Designing a nanobody against exosome complex component RRP4

The target is exosome complex component RRP4 from Entelegynae spiders.

Target sequence: MYLSLKYGKLSQGVFVKVPSSLIQRHKIHFHNIVGGVQIILGNNGYIWISPTTGKDVETGGFAENLESISESDRENIVRLRNCILALVAHNKQLFSTIILYAYDASMSYNVKELRKPKIIEEVVYCVMQRIETEGI

Starting nanobody, numbered sequentially along the chain: QVQLQESGGGLVQAGGSLRLSCAASGSDLPFLIMGWYRQAPGKQRELVAAIGYFGGTRYANSVKGRFTISRDNAANTVYLQMNSLKPEDTAVYYCNVQAVYGRSGLLSYWGQGTQVTVSS

The predicted pose of the binder on its target:
């Protein structure tokens, strides 16, 4: 069955749609989270997760043959998507630092485990402890 | 402001071992993810291993079982123990550390690189 994830092919990255109420009123773009991955948070609730592997032009990176995307980059993209979805499942407002904290907490688990409700709860709890401790 | 001091590279015969170190200084910001990347001539820089603040690790498939990443949070230092080295591990190895700043700041710092050469 063809999925709604046509943009989620490994050669181009992944789109994630989230409630726009969870995203700040301005566009956020950040890079190089681990293994050369970038995230663009659109204020309309569309989030783009893609490789940044040393491209001269951001959009030009999409035009190159991405069939050579490393296995670690593919895992990073999926891990970041699962982290974002975990935060959304618990109605957390999305900003760069909370996503990075979720990624860090998630590193204790295999990517597949990040779909299990108990693991998601543990990741989100860890994230919120850090947010509270650091006064963010 | 953040300074990364890499050490431990060099020339080694196949099957040998090296231990890389990267000490980060000059920041009041907590470091989040620390890692090692490598780049061989004519190739893209690739992740070798990364370690999170709480000890979660990721490895490239090509190094699993041979390389071990670790960190000392008190010293802001990340290590890469490289065993059973192969000629294809020859590359410049770069330390990377990431820190967050407030709600939206991501700061990423790279070392200058240390050469690892594995002869047959």
């Amino acid at each position: 069955m063809y999925l709604s994830l046509k943009y989620g092919k490994l050669s181009q990255g992944v789109f994630v749609k989230v409630p726009s109420s969870l995203i700040q009123r301005h566009k956020i773009h950040f890079h190089n989270i681990v293994g050369g991955v970038q995230i663009i948070l659109g204020n309309n609730g569309y989030i783009w997760i893609s490789p940044t592997t040393g491209k001269d032009v951001e959009t030009g990176g999409f035009a190159e043959n991405l069939e050579s995307i490393s296995e670690s980059d593919r895992e990073n993209i999926v891990r970041l998507r699962n982290c974002i979805l975990a935060l959304v499942a618990h109605n957390k407002q999305l900003f760069s630092t909370i996503i990075l904290y979720a990624y860090d907490a998630s590193m204790s688990y295999n990517v597949k485990e990040l779909r299990k409700p108990k693991i998601i709860e543990e990741v989100v709890y860890c994230v919120m402890q850090r947010i509270e401790t650091e006064g963010i | 402001q953040v300074q990364l001091q890499e050490s431990g590279g060099g020339l080694v015969q196949a099957g040998g071992s090296l231990r890389l170190s990267c000490a980060a200084s000059g920041s009041d910001l907590p470091f989040l993810i620390m890692g090692w990347y490598r780049q061989a001539p004519g190739k893209q820089r690739e992740l070798v291993a990364a370690i999170g603040y709480f000890g979660g690790t990721r490895y490239a498939n090509s190094v699993k079982g041979r390389f071990t990443i670790s960190r000392d949070n008190a010293a802001n230092t990340v290590y890469l123990q490289m065993n059973s080295l192969k000629p294809e591990d020859t590359a410049v190895y770069y330390c990377n550390v990431q820190a967050v700043y407030g709600r939206s700041g991501l700061l990423s710092y790279w070392g200058q690189g240390t050469q690892v050469t594995v002869s047959s």

All structures and binding effects here are computed predictions, not measurements.

Candidate 1 makes three changes to the starting nanobody, the initial reference: Ala50Phe and Gly56Met in CDR2, and Arg103Val in CDR3. The predicted outcome is a large loss of binding. No reliable complex emerges. The original Ala50 and Gly56 graze target Met107, so larger side chains may crowd it, while Arg103 packs against target Phe95 and Ile136. No single change can be blamed.

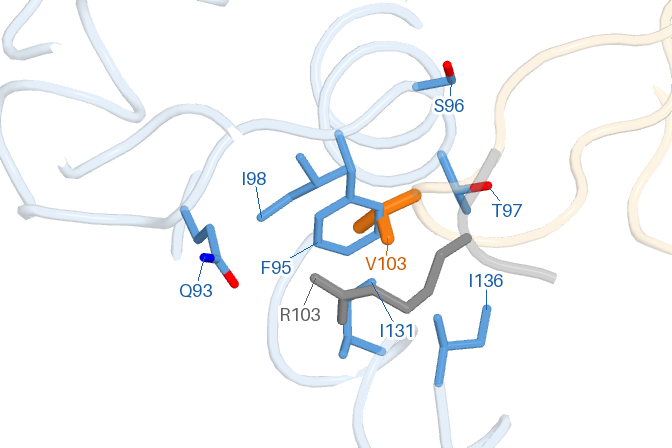
Arg103Val overlaid on the reference pose near target Phe95, Ser96, Thr97 and Ile136, with the old side chain gray, the new one orange and target residues blue. These views use one predicted model apiece and draw its polar contacts as dashes; the text counts only contacts that most of the models share.

For candidate 2, Gly56Asp with Arg58Trp in CDR2, the computed verdict is strongly unfavorable. The model finds no convincing arrangement. The binder's Arg58 normally forms a salt bridge with target Glu75 and hydrogen bonds with target Ser72, Asn76 and Tyr103. Tryptophan may fit this polar site poorly, or aspartate may need room that glycine does not.

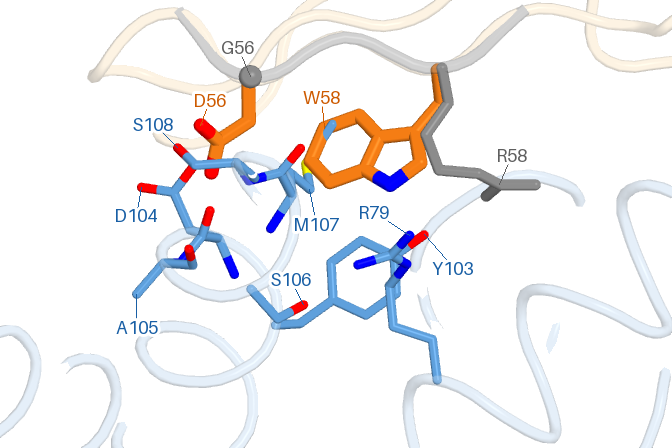
Arg58Trp and Gly56Asp overlaid on the reference pose near target Arg79, Tyr103, Asp104 and Met107.

With Gly102Thr and Gly105Ser in CDR3, candidate 3, predicted binding appears unaffected. Thr102 keeps the hydrogen bond to target Thr97, which uses the binder's backbone and needs no particular side chain. Ser105 only brushes the target. The reference stays.

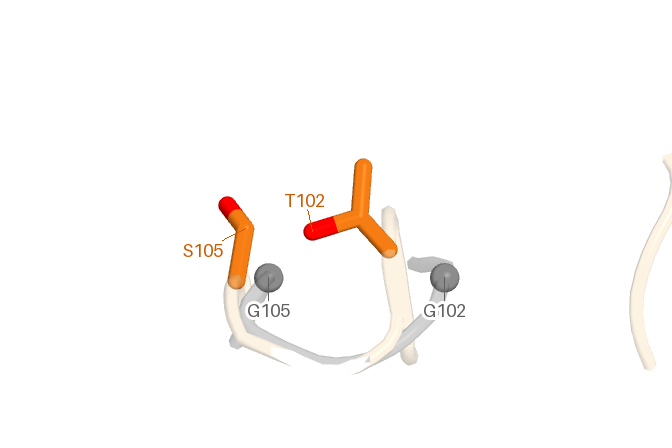
Gly102Thr and Gly105Ser, with no target residue near enough to be drawn.

When candidate 4 introduces Gly52Thr and Arg58Pro into CDR2, modeled binding is weakened. Thr52 gains a hydrogen bond to target Asp104, but proline abandons all of arginine's polar contacts. The binder's Ile33 also loses its packing against target Tyr103 and Met107. These losses probably outweigh the new bond.

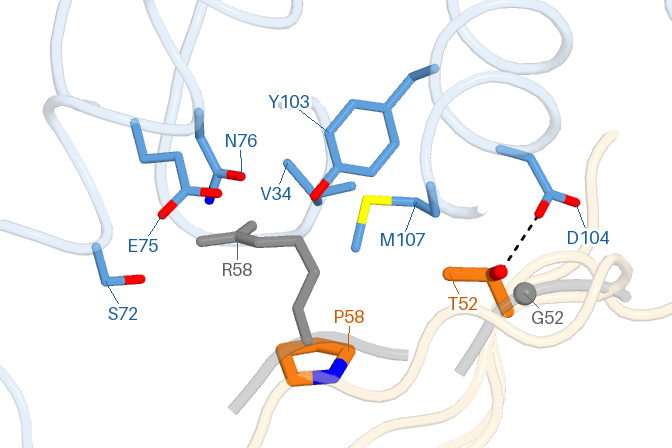
Arg58Pro and Gly52Thr near target Glu75, Asn76, Tyr103 and Asp104.

Candidate 5 bears Gly52Leu in CDR2 and Gln98Leu in CDR3, and its complex is predicted to be much looser than the reference. No dependable structure results. Gly52 lies close to target Asp104 and Met107, perhaps leaving little space, and leucine cannot reproduce the hydrogen bond from Gln98 to the backbone of target Asn32.

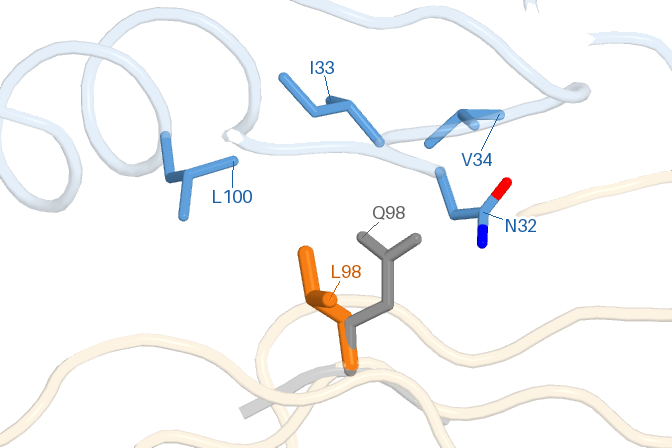
Gln98Leu overlaid on the reference pose near target Asn32, Ile33, Val34 and Leu100.

The predicted outcome for candidate 6, Leu106Thr in CDR3, is a wash. Leucine packs against target Phe30 and Leu100. Threonine keeps the latter and exchanges the former for target Ser96 and Thr97, apparently an even trade. The change is not retained.

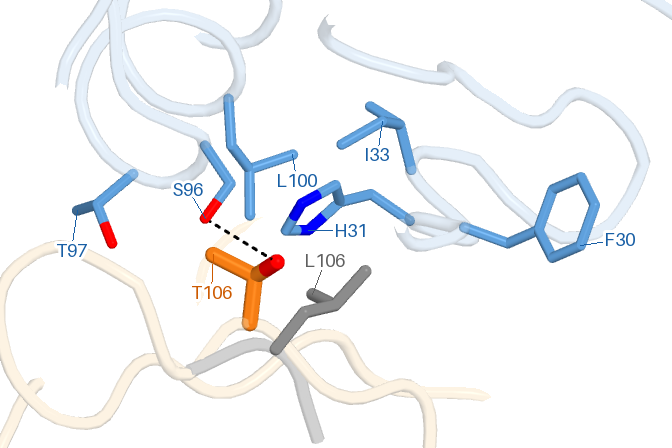
Leu106Thr near target Phe30, Ser96, Thr97 and Leu100.

For candidate 7, Val100Trp in CDR3, the modeled verdict is strongly unfavorable. Valine rests against target Thr97, Leu100 and Tyr101. Tryptophan gives up target Tyr101, reaches target Phe30 and Ser96, and hydrogen-bonds to target Thr97. However, the nanobody shifts, and its Arg103 loses packing with target Phe95 and backbone bonds to target Thr97. The bulky ring seems to gain contacts by displacing its own loop.

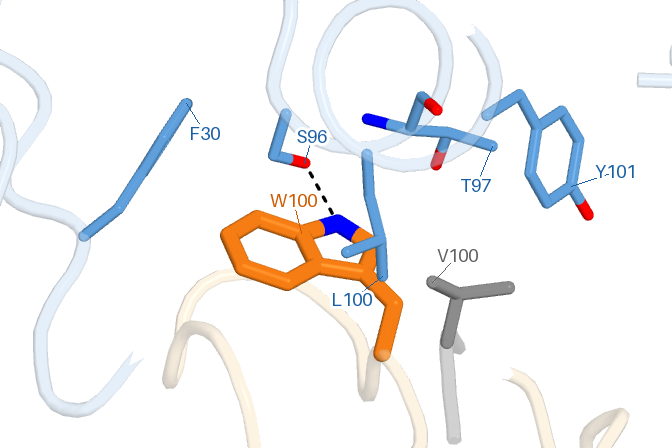
Val100Trp near target Phe30, Ser96, Thr97, Leu100 and Tyr101.

In the presence of Phe54Arg in CDR2 and Leu106Thr, candidate 8, predicted binding is greatly diminished. The complex cannot be modeled with confidence. The original Phe54 packs against target Cys126 and Arg130. Since Leu106Thr alone is neutral, suspicion falls on arginine in this particular background, though no contacts are available to test the idea.

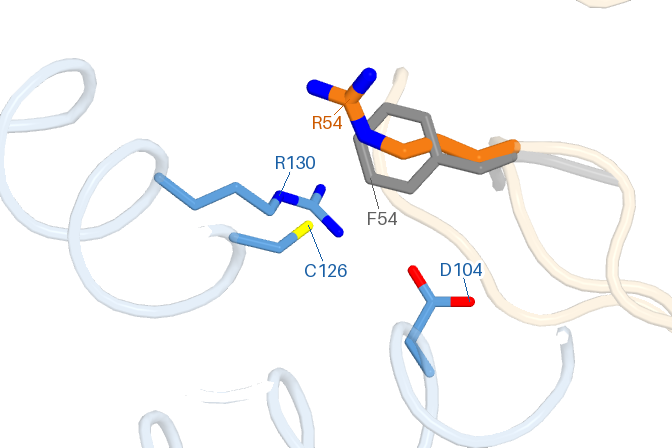
Phe54Arg overlaid on the reference pose near target Asp104, Cys126 and Arg130.

When candidate 9 introduces Tyr53Gly in CDR2 and Gly105Tyr in CDR3, predicted binding is improved. Gly53 preserves the backbone hydrogen bond to target Asp104, while Tyr105 reaches target Ile28, a hydrophobic partner suited to its ring. The binder's residues 103 and 104 also gain backbone bonds to target Ser96. Neither change can be credited alone, and both enter the new reference.

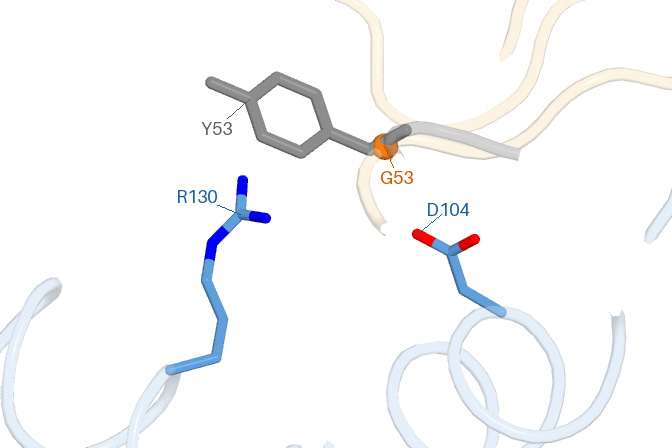
Tyr53Gly near target Asp104 and Arg130.

With Ser108Gln in CDR3, candidate 10 is predicted to form a tighter complex. Serine makes no lasting contact, whereas glutamine packs against target Gly35 and hydrogen-bonds to its backbone. The longer side chain apparently spans the gap, more than offsetting the lost bond from the binder's Gln98 to target Asn32. This becomes the reference.

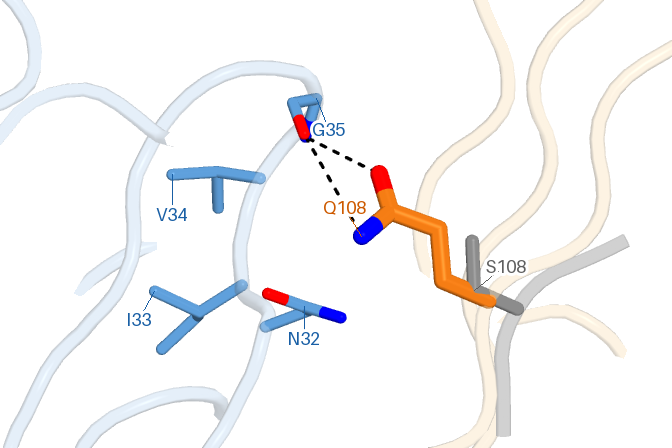
Ser108Gln near target Asn32, Ile33, Val34 and Gly35.

Candidate 11 combines Phe54Tyr, Val100Leu and Leu106Phe, and the computed outcome is a large loss. Tyr54 hydrogen-bonds to the backbone of target Cys126 but stops packing against it and target Arg130. The binder's Leu100 adds a contact with target Leu100, while Phe106 loses target His31, Ile33 and Ser96. All three side chains grow, suggesting that a good fit matters more here than added bulk.

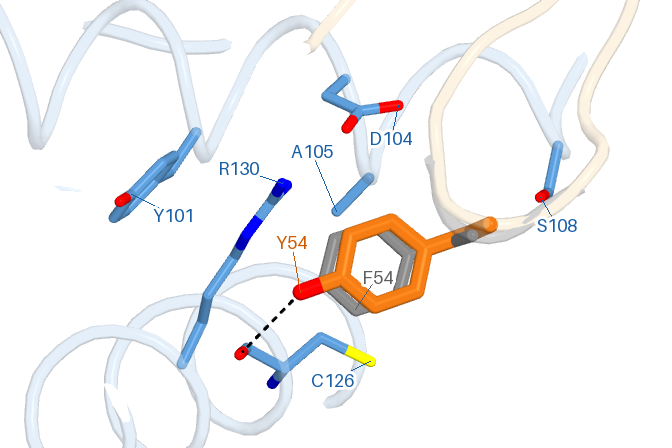
Phe54Tyr near target Asp104, Ala105, Cys126 and Arg130.

For candidate 12, with Phe54Arg, Arg58Gln and Tyr105Asp, the predicted verdict is neutral. Arg54 still packs against target Ala105 and Cys126, so arginine can be accommodated in this setting. Gln58 loses the salt bridge but keeps hydrogen bonds to target Asn76 and Tyr103, and no longer holds a positive charge near target Arg79. Asp105 gives up target Ile28. These effects may cancel, and the reference stays.

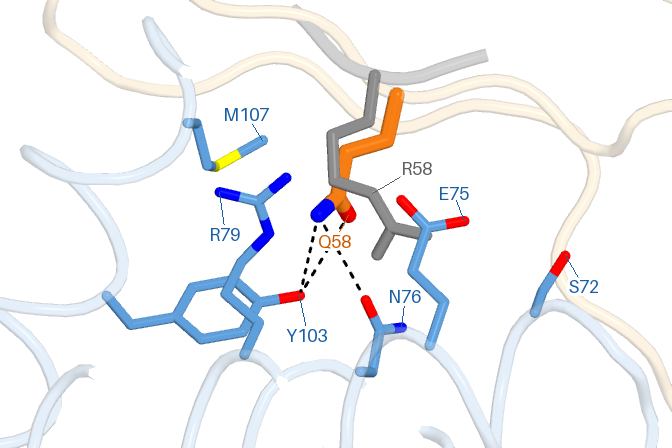
Arg58Gln near target Glu75, Asn76, Arg79, Tyr103 and Met107.

With Gly102Pro and Tyr105Phe, candidate 13, modeled binding appears diminished. Phe105 still packs against target Ile28, but Pro102 loses the backbone bond to target Thr97, and the neighboring Arg103 loses target Gln24 and Phe95. Proline is the likelier cause: unlike glycine or threonine, it has no backbone amide hydrogen and tightly restricts the loop.

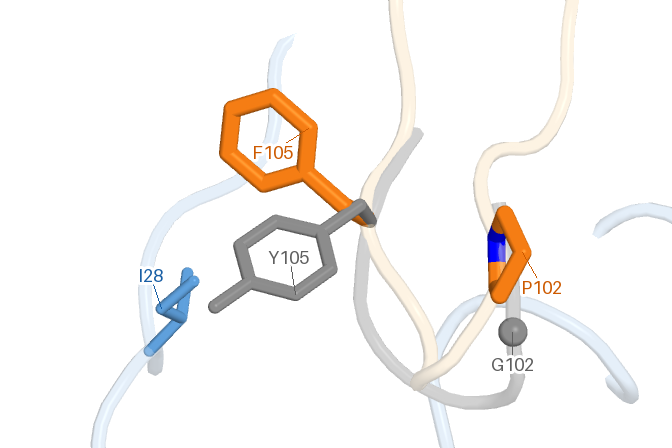
Tyr105Phe and Gly102Pro, with target Ile28.

When candidate 14 introduces Leu106Thr into the current reference, predicted binding is essentially unchanged. Threonine drops target His31 and Ile33 but holds target Ser96 and Leu100. A smaller side chain again seems sufficient, but it offers no advantage, so leucine remains.

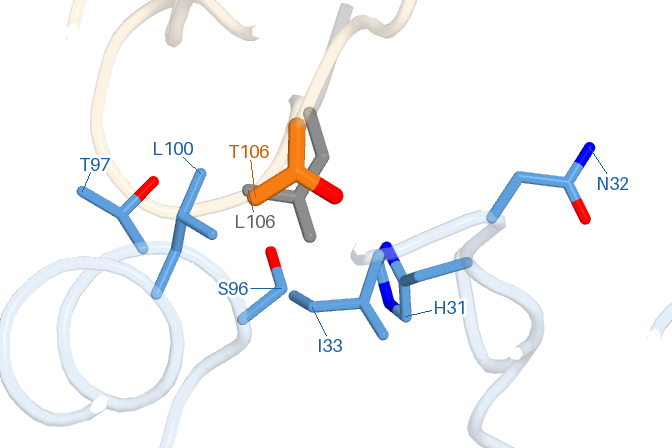
Leu106Thr near target His31, Ile33, Ser96 and Leu100.

Candidate 15 bears Pro30Ile in CDR1, Gly53Tyr in CDR2 and Ser104Asp in CDR3, and its complex is predicted to be tighter. Ile30 packs against target Glu134, where proline has no stable contact. The restored Tyr53 keeps the backbone bond to target Asp104 and lies against target Arg130, a common partner for aromatic rings. The binder's Asp104 trades hydrogen bonds with target His26 and Ser96 for packing against target His29. Their contributions cannot be separated, and all three enter the reference.

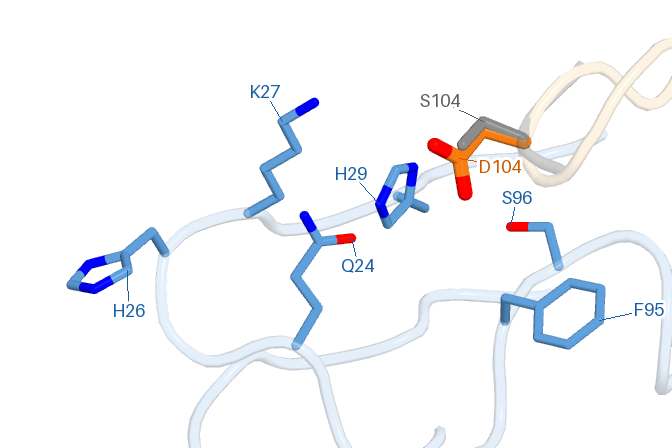
Ser104Asp near target His26, Lys27, His29 and Ser96.

For candidate 16, Leu32Asn in CDR1 with Tyr53Asn and Gln98Leu, the predicted outcome is a large loss. Asn53 keeps tyrosine's partners. The binder's Asn32 still touches target Leu100 and Tyr101, but places a polar amide against a hydrophobic surface. Leu98 keeps its packing yet loses glutamine's hydrogen bond to the backbone of target Val34. Mismatched polarity is a plausible explanation, since the contacts otherwise change little.

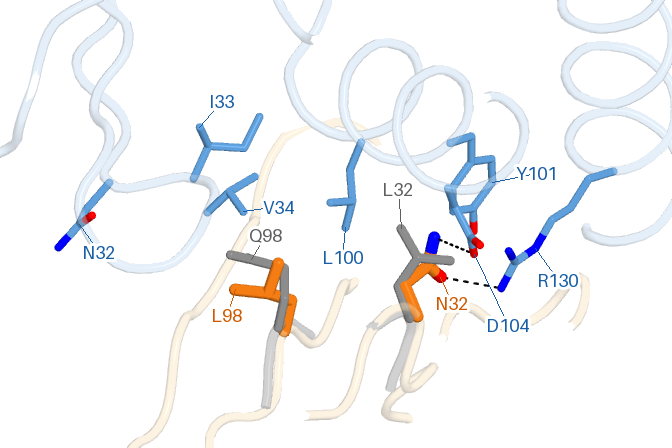
Leu32Asn and Gln98Leu near target Ile33, Val34, Leu100 and Tyr101.

Candidate 15 is the best design overall, predicted to bind far better than the starting nanobody. It carries Pro30Ile, Ser104Asp, Gly105Tyr and Ser108Gln, with position 53 back to tyrosine.

Final sequence: QVQLQESGGGLVQAGGSLRLSCAASGSDLIFLIMGWYRQAPGKQRELVAAIGYFGGTRYANSVKGRFTISRDNAANTVYLQMNSLKPEDTAVYYCNVQAVYGRDYLLQYWGQGTQVTVSS

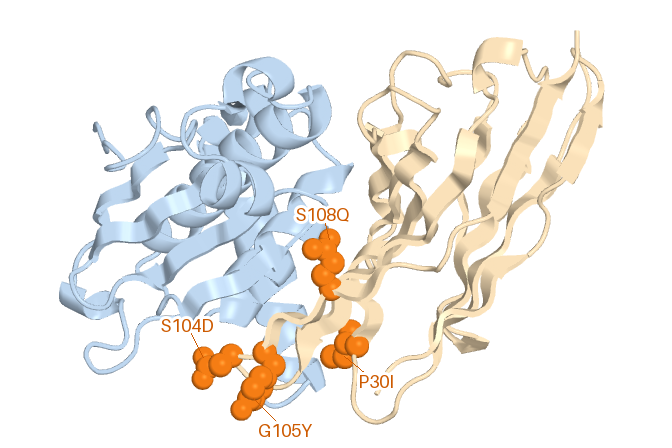
The final complex, with the target pale blue, the binder pale orange and side chains that differ from the start as orange spheres.

The predictions favor a binder that covers target Leu100 and Tyr101 with modest hydrophobic side chains, Leu32 and Val100, supported by leucine or threonine at binder position 106. They favor glutamines at binder positions 98 and 108, able to hydrogen-bond to the target backbone between Asn32 and Gly35. Binder residues 102 and 103 should keep their backbone bonds to target Ser96 and Thr97. In CDR2, the best design sets Tyr53 and Phe54 against target Asp104 and Arg130, and position 58 appears to need a hydrogen-bonding side chain, arginine or glutamine, for target Asn76 and Tyr103.

The clearest single change to avoid is tryptophan at binder position 100. On the weaker evidence of combined changes, the predictions also disfavor replacing the binder's Gly52 or Gly56, proline at 58 or 102, leucine at 98, asparagine at 32 and phenylalanine at 106. Every predicted gain includes a new contact from a binder position that previously made little or none, with the central packing preserved.